# Shaping an antibody Fv against an Acinetobacter PAAR domain-containing protein

Target sequence: MATPYITIGCPTSGGGKVISGNSMFLIDGIPVACVGDKATCPTHKVVATIVSGDPYMQIFGKAAARVNDSLSCGCKLLPQQNLVVQDNGGGSAQSSSASKAR

Starting Fv: VH: QVQLVQSGAEVKETGESLNISCKVSGNSSTRNIISWVRQMPGNGLEWMGRIYIGNSATNYRPSFQGHVTISADKSTSTAYLQWRSLKASDTAMYYCARDNFNDEDGRIEQIGFDIWGQGTMVTVSS VL: EIVMTQSPLTLPVTPGAPASISCRSSQSRLEGNAINLLDWYLQKPGQSPQLLIYLTSKRASGVPDRFSGSGSGTDFTLKISRVEAEDVGVYYCMQNLELADFGQGTRLEIK

Modelled complex:
Amino acid sequence: MATPYITIGCPTSGGGKVISGNSMFLIDGIPVACVGDKATCPTHKVVATIVSGDPYMQIFGKAAARVNDSLSCGCKLLPQQNLVVQDNGGGSAQSSSASKAR
Amino acid sequence: QVQLVQSGAEVKETGESLNISCKVSGNSSTRNIISWVRQMPGNGLEWMGRIYIGNSATNYRPSFQGHVTISADKSTSTAYLQWRSLKASDTAMYYCARDNFNDEDGRIEQIGFDIWGQGTMVTVSS
Amino acid sequence: EIVMTQSPLTLPVTPGAPASISCRSSQSRLEGNAINLLDWYLQKPGQSPQLLIYLTSKRASGVPDRFSGSGSGTDFTLKISRVEAEDVGVYYCMQNLELADFGQGTRLEIK
Repeated sequence: MATPYITIGCPTSGGGKVISGNSMFLIDGIPVACVGDKATCPTHKVVATIVSGDPYMQIFGKAAARVNDSLSCGCKLLPQQNLVVQDNGGGSAQSSSASKAR
Repeated sequence: QVQLVQSGAEVKETGESLNISCKVSGNSSTRNIISWVRQMPGNGLEWMGRIYIGNSATNYRPSFQGHVTISADKSTSTAYLQWRSLKASDTAMYYCARDNFNDEDGRIEQIGFDIWGQGTMVTVSS
Repeated sequence: EIVMTQSPLTLPVTPGAPASISCRSSQSRLEGNAINLLDWYLQKPGQSPQLLIYLTSKRASGVPDRFSGSGSGTDFTLKISRVEAEDVGVYYCMQNLELADFGQGTRLEIK
């Protein structure tokens, strides 16, 4: 079942990436990111902090971050690009509505 | 059925080293995060730290950091609590407990310490 | 680090009577107010602790429904609607955040 979790490496709308997460809680071998975790932001030229998450999904008291949760710089968290799901030879995107700058 | 099986009671002298263990038995595919809890004679429970056996990531209560080492062996699903130099005040019962989560259906629910080991009594004489 | 303060520290109870144990945290570290990470544990004489309640109010598997938990913010309560002889032991609240902090314990005794 697909999950809305953000993990290390997930892109941001500011062209950055999530760079920290909880080493004790892994999804597919990758740490889940929570409120307080960090992401790079080339657009704002900062290392931003995740400031929103799902209060019903907490890991040791920190809310797990979701797609479209916010960074301190105002940018949004985006889903992990899934490069292994290729079901065409015609150039379809895996998510036609969710393209954001990396 | 998952069980936490701890090593046997220890009688030691101050200054000696000690390594006690907590083995996850009856394995499932769930996360193995193990917390160590101290209970000094006549006293309550005191959390010392936790470890994820899968990658050895740890959190310590700061008062125990540097005094004890928490480690794991992934291949045997075993967590360890180690002292390099025991003090008389280390005399206590030591429990391990599974620090559990339910994460089915894409939701994360923290359950807490749902399975406990039988305890390891450590007696340190001066 | 959060200090968890229980009251009373000793609770003598007549069999069949209700009991109530209070737990207060020095501060809340939870994100939002929808879920409170507060557990209750029982340590019966000579035994390892066992989980009774998690997430403030959810009973662990096999725990009788005479046990209930409630609370929010910094104030939490464990209630036993009808105390039985097997309920004797020490009750601990615990908040399992980045650190796990136990209360000092409440000894429940039959009088």

The Fv sits on target loops around S23–F25 and Y56–F60, with both of its chains gathered around F60. Binder residues are labelled HC (heavy chain) or LC (light chain) and numbered sequentially along each chain; residues without either label are the target's. Nothing here has been made or assayed, and all structures and binding effects are predictions. Each mutant is compared with the template, the best design so far.

## Around target F25 and F60

Q: What does HC R50Y/D99L/I108H, in CDR-H2 and CDR-H3, do?

A: Predicted binding is greatly reduced. In the template, HC R50 lies against M24 and F60, HC D99 against F60, and HC I108 against F25, M57 and I59. Polar histidine may suit that greasy patch poorly, but the mutant has no reliable pose to examine.

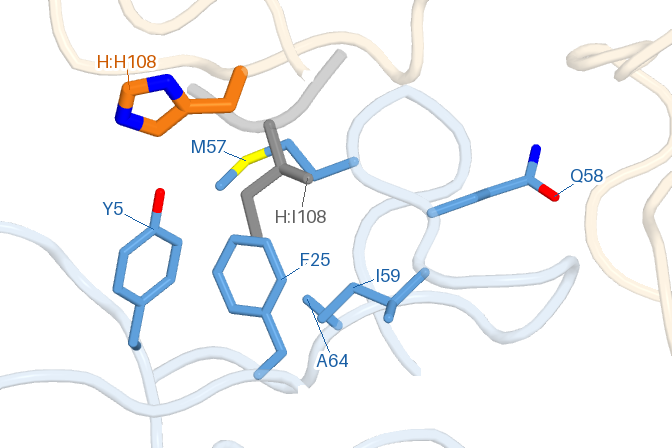
HC I108H is overlaid on the template pose near target F25, M57 and I59, with the old side chain gray, the new one orange and target residues blue. The close-ups each come from a single predicted structure, whose polar contacts are dashed; the text goes by what most predictions agree on, which may be fewer bonds.

Q: How does HC R50Y/D103N fare?

A: It is predicted to be very harmful, again with no dependable pose. HC D103 has no steady contact to lose, so suspicion falls on replacing the long, flexible arginine beside M24 and F60 with a rigid ring.

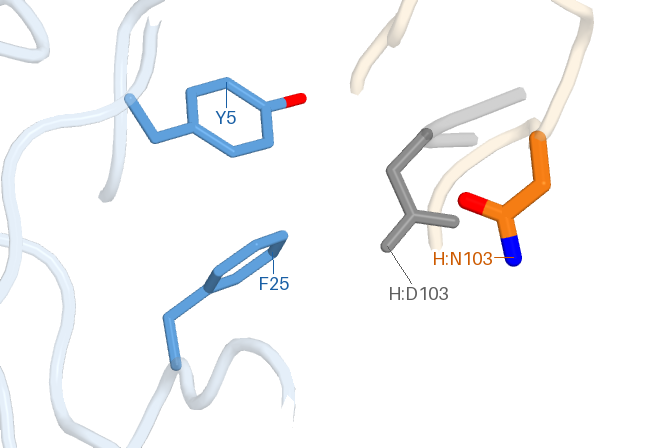
HC D103N is overlaid on the template pose near target Y5 and F25.

Q: What follows from HC N100Y/D103Y, both in CDR-H3?

A: Predicted binding is improved, and this mutant becomes the template. Neither original residue touches the target steadily. HC Y100 still does not, but HC Y103 reaches Y5 and I27. An aromatic ring suits those nonpolar surfaces better than a carboxylate and is the likelier contributor, though the substitutions are not separated.

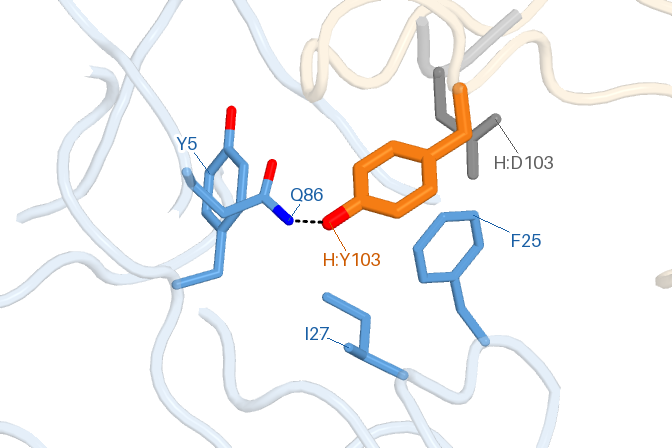
HC D103Y is shown with target Y5, F25 and I27.

Q: What about HC R31N/G106N, in CDR-H1 and CDR-H3?

A: Predicted binding is essentially unchanged, so the template stays. HC R31 gives up its contact with F25 and a hydrogen bond to the L26 backbone, leaving an asparagine that only grazes S97. HC N106 meets P4 and bonds through its backbone to Y5, which glycine merely brushed. Loss and gain may cancel.

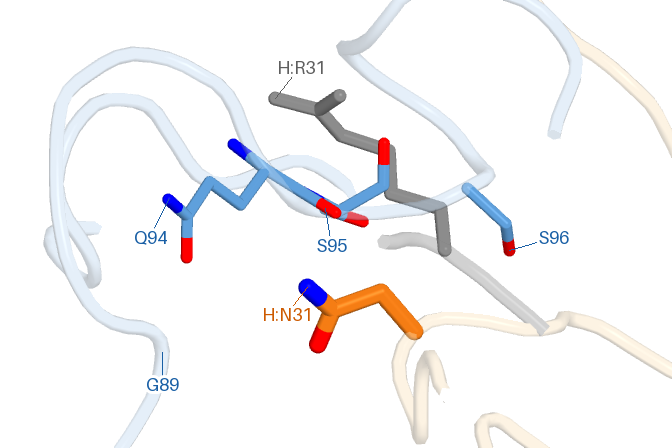
HC R31N is shown near target Q94, S95 and S96, with the old binder overlaid on the new pose.

Q: How does the complex respond to HC A57Q/I108P with LC L97P?

A: The mutant is predicted to destabilize it severely, and no pose can be trusted. The original residues cover M24 (HC A57), Y5, F25, M57 and I59 (HC I108), and F60 (LC L97). Proline restricts the backbone and removes its NH, so both CDR3 loops may be distorted.

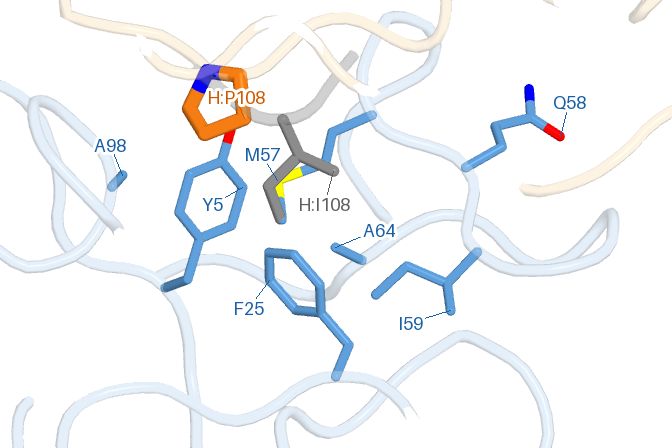
HC I108P is shown with target Y5, F25, M57 and I59.

## The light chain beside target Q58 and F60

Q: What happens when HC R31N/G106N is joined by LC L37F in CDR-L1?

A: Predicted binding is improved, and all three substitutions enter the template. The HC pair alone was neutral, so LC L37F makes the difference in this background. Leucine touches Q58 and F60, whereas phenylalanine lies against Y56 and Q58. The pose shifts, bringing HC I33 to F60, LC A34 to Q58 and LC I35 to P55. The broader ring may help seat the Fv.

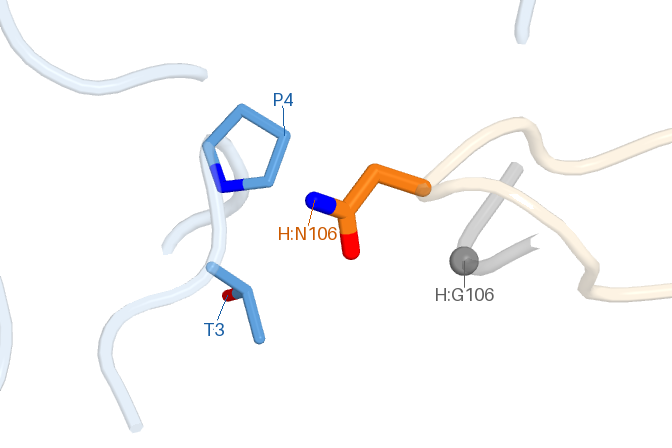
HC G106N is shown with target T3 and P4, with the old binder overlaid on the new pose.

Q: What is the effect of HC E104R with LC N96L, one in each CDR3?

A: Predicted binding is sharply reduced. HC 104 has no steady contact before or after, and LC 96 stays on F60. Elsewhere, HC Y103 leaves Y5 and LC I35 loses its backbone bond with P55. The charge reversal may disturb CDR-H3 indirectly.

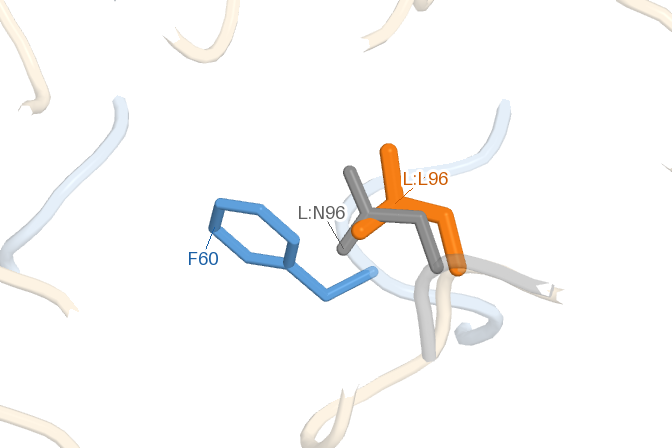
LC N96L is shown beside target F60, with the old binder overlaid on the new pose.

Q: And if LC N96L is paired with LC N36I?

A: This pair is predicted to be helpful and becomes the template. LC 36 makes no steady contact either way, and LC L96 only skims F60 and G61, where asparagine rested on F60. HC I108 gains contact with M57, but the contacts do not clearly explain the benefit. The result does point to HC E104R as the previous mutant's problem.

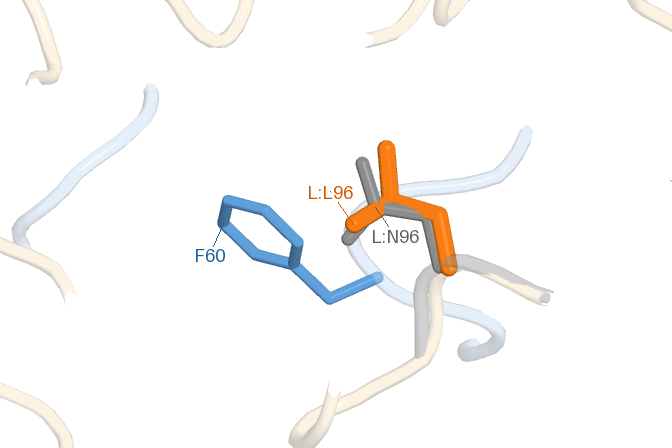
LC N96L is shown beside target F60.

## CDR-H3 and its neighbors

Q: What comes of HC F101Y/I108M with LC F37N?

A: A large reduction in binding is predicted. HC Y101 keeps F25 and bonds to the L26 backbone, but leaves I59 and F60. HC M108 trades F25 and M57 for I27 and V32, while LC N37 has only a glancing hold on Q58. The pose shifts, and its new contacts apparently cannot replace the original nonpolar fit.

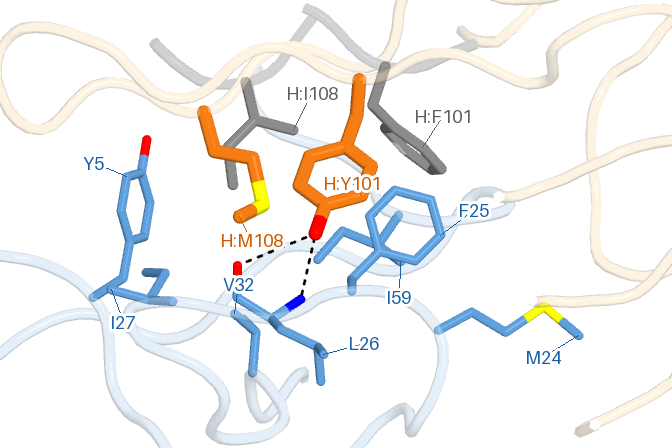
HC I108M and HC F101Y are shown with target Y5, F25, L26, I27 and I59.

Q: Where does HC F101I with LC N33S lead?

A: It is predicted to destabilize the complex markedly. LC 33 just brushes P55 in both forms. HC I101 keeps I59 and F60 but loses F25, and in the shifted pose HC Y103 parts from T3 and Y5. Isoleucine may be too short to span what phenylalanine covers.

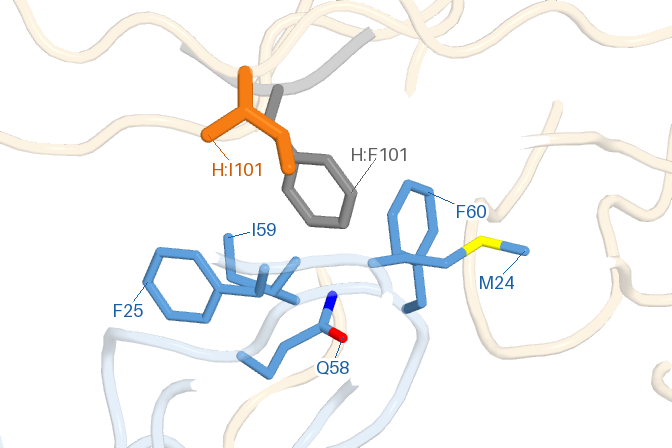
HC F101I is shown with target F25, I59 and F60.

Q: What does HC N55Q/Y103W/Q110T do?

A: Predicted binding is greatly reduced, with no credible pose. All three original residues make hydrogen bonds: HC N55 to the S23 backbone, HC Y103 to T3, and HC Q110 to the F60 backbone. Such bonds depend on reach and angle, which even chemically similar replacements can spoil.

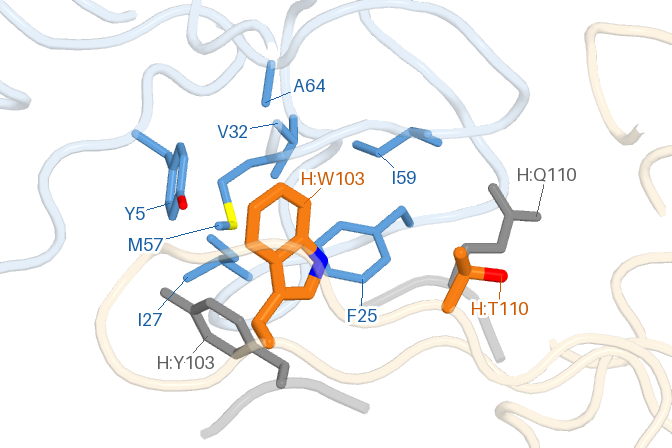
HC Y103W and HC Q110T are overlaid on the template pose near target Y5, F25, I27 and I59.

Q: How does HC R50P/Y103P compare?

A: The pair is predicted to be highly harmful, and its pose is uncertain. Proline has neither the reach of HC R50 toward M24 and F60 nor the aromatic face that HC Y103 offers Y5, F25 and I27. It may also strain the backbone.

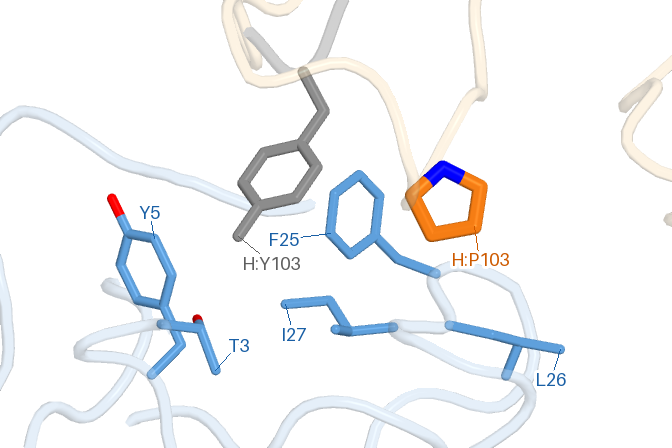
HC Y103P is overlaid on the template pose near target T3, Y5, F25 and I27.

Q: What results from HC Y52W/F101I with LC I35T?

A: Predicted binding is much reduced. HC W52 adds S23 to its contacts with M24 and L26, but HC I101 loses I59. LC T35 retains its backbone bonds yet no longer packs against P55. Isoleucine at HC 101 again covers only part of the patch, though it cannot be blamed alone.

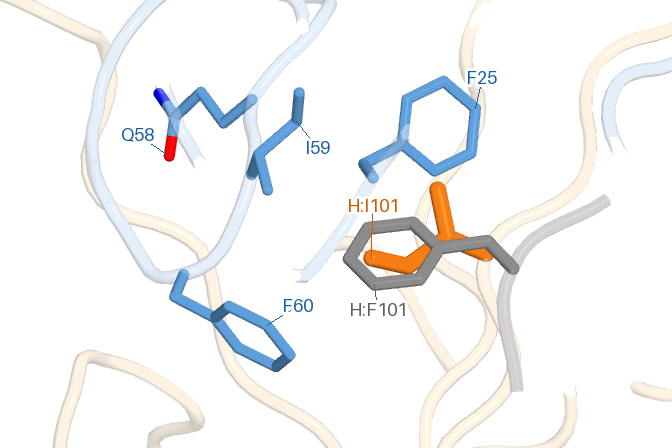
HC F101I is shown with target F25, Q58, I59 and F60.

Q: What about HC I33Y/N106M with LC I35F?

A: Strong destabilization is predicted, and no pose emerges clearly. In the template, HC I33 touches M24, HC N106 meets P4 and Y5, and LC I35 nestles against P55 and Y56. The larger replacements may crowd these sites.

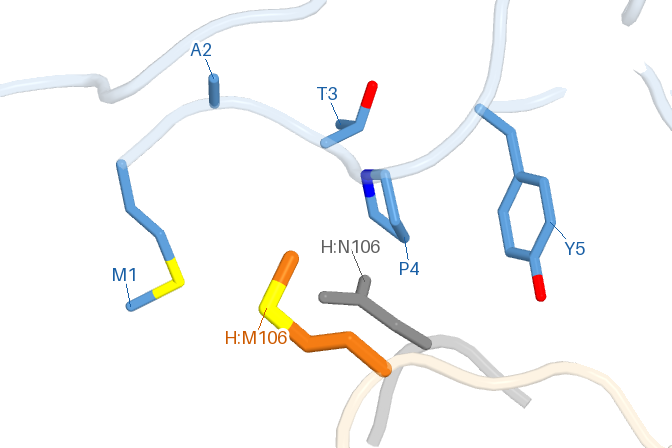
HC N106M is shown with target T3, P4 and Y5.

## The rim and the flanking loops

Q: What does HC R107M with LC E31L do?

A: Predicted binding is greatly reduced. HC 107 stays against M57, and LC L31 settles on V35, where glutamate only grazed V35 and K62. The pose shifts, but these contacts do not explain the loss. The two removed charges may matter in less direct ways.

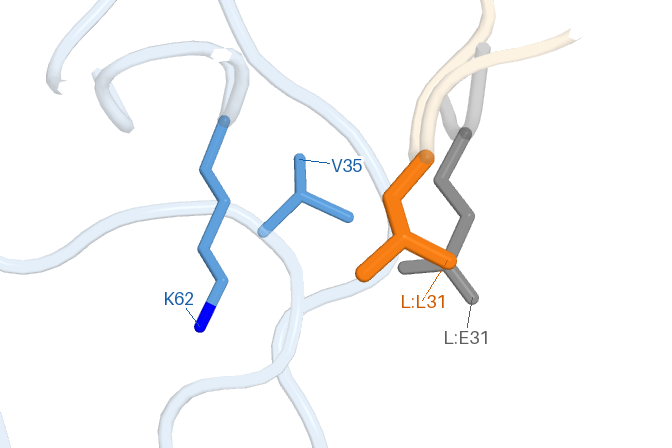
LC E31L is shown with target V35 and K62.

Q: How does LC A34G/F37V/L97S fare?

A: It is predicted to be very harmful. LC G34 exchanges packing on Q58 for a backbone bond with G61, while LC V37 and LC S97 scarcely reach Q58 and F60, respectively. LC I35 also loses P55. The smaller side chains probably leave this loop poorly covered.

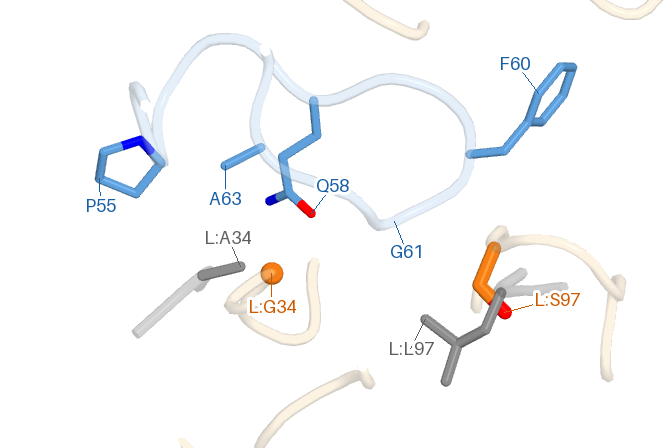
LC A34G and LC L97S are shown with target Q58, F60 and G61.

Q: What is the effect of HC F101Y/I108F with LC I35S?

A: Predicted binding is reduced, though less steeply. HC Y101 swaps I59 for K100, and HC F108 leaves Y5 while adding Q58 and F60. LC S35 loses all steady contact, and the pose shifts. Extra aromatic packing may only partly offset the lost grip on P55, Y56 and Q58.

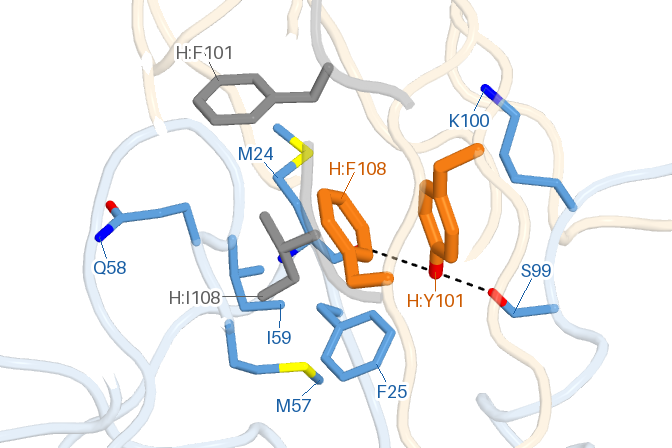
HC I108F and HC F101Y are shown with target F25, M57, I59 and K100.

Q: What follows from HC Y52I/Y103L?

A: The complex is predicted to be greatly destabilized. HC I52 keeps M24 but loses L26, and HC L103 retains only F25. The pose shifts, breaking hydrogen bonds from HC N55 and HC N106. Aliphatic side chains seem to lack the breadth of these tyrosines, and leucine cannot hydrogen-bond to T3.

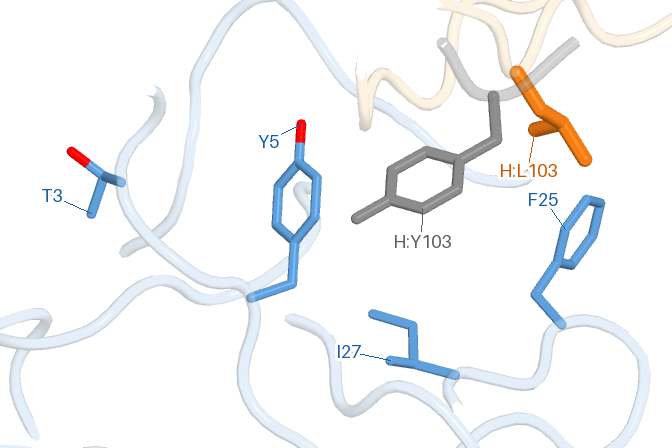
HC Y103L is shown with target T3, Y5, F25 and I27.

## What this target wants

The best design carries HC R31N/N100Y/D103Y/G106N and LC N36I/L37F/N96L. Its modelled interface is confident, and its predicted binding is greatly improved over the start.

Final Fv: VH: QVQLVQSGAEVKETGESLNISCKVSGNSSTNNIISWVRQMPGNGLEWMGRIYIGNSATNYRPSFQGHVTISADKSTSTAYLQWRSLKASDTAMYYCARDYFNYEDNRIEQIGFDIWGQGTMVTVSS VL: EIVMTQSPLTLPVTPGAPASISCRSSQSRLEGNAIIFLDWYLQKPGQSPQLLIYLTSKRASGVPDRFSGSGSGTDFTLKISRVEAEDVGVYYCMQLLELADFGQGTRLEIK

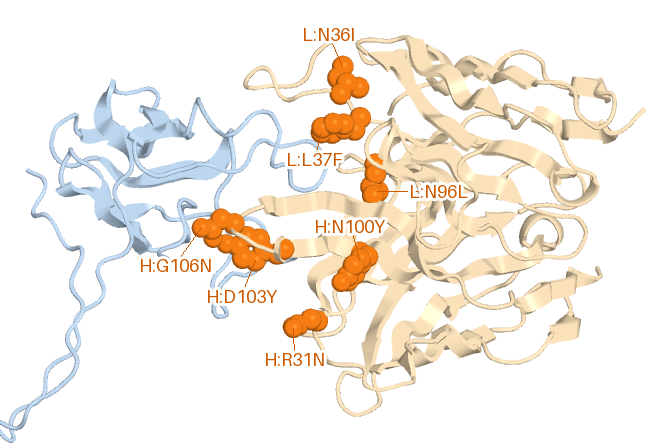
The whole final complex is shown with the target pale blue, the binder pale orange and side chains that differ from the start as orange spheres.

The predictions favor closely fitted nonpolar cover of F25, M57, I59 and F60, supplied by phenylalanine at HC 101, isoleucine at HC 108 and leucine at LC 97. HC R50, HC D99 and HC Q110 also surround F60, and HC Q110 and LC E98 hydrogen-bond to its backbone.

On one flank, they favor tyrosine at HC 103 for T3, Y5 and I27, tyrosine at HC 52 for M24 and L26, and asparagine at HC 55 for the S23 backbone. On the other, they favor isoleucine at LC 35 against P55 and Y56, and phenylalanine at LC 37 against Q58. Only LC L37F is isolated by a direct comparison; the other preferences are inferred from combined substitutions.

The predictions disfavor prolines at contact positions, smaller replacements for the aromatic residues, and replacing HC R50, HC F101 or HC I108. They also advise caution with the charges at HC 104, HC 107 and LC 31, where little direct contact does not guarantee a harmless substitution.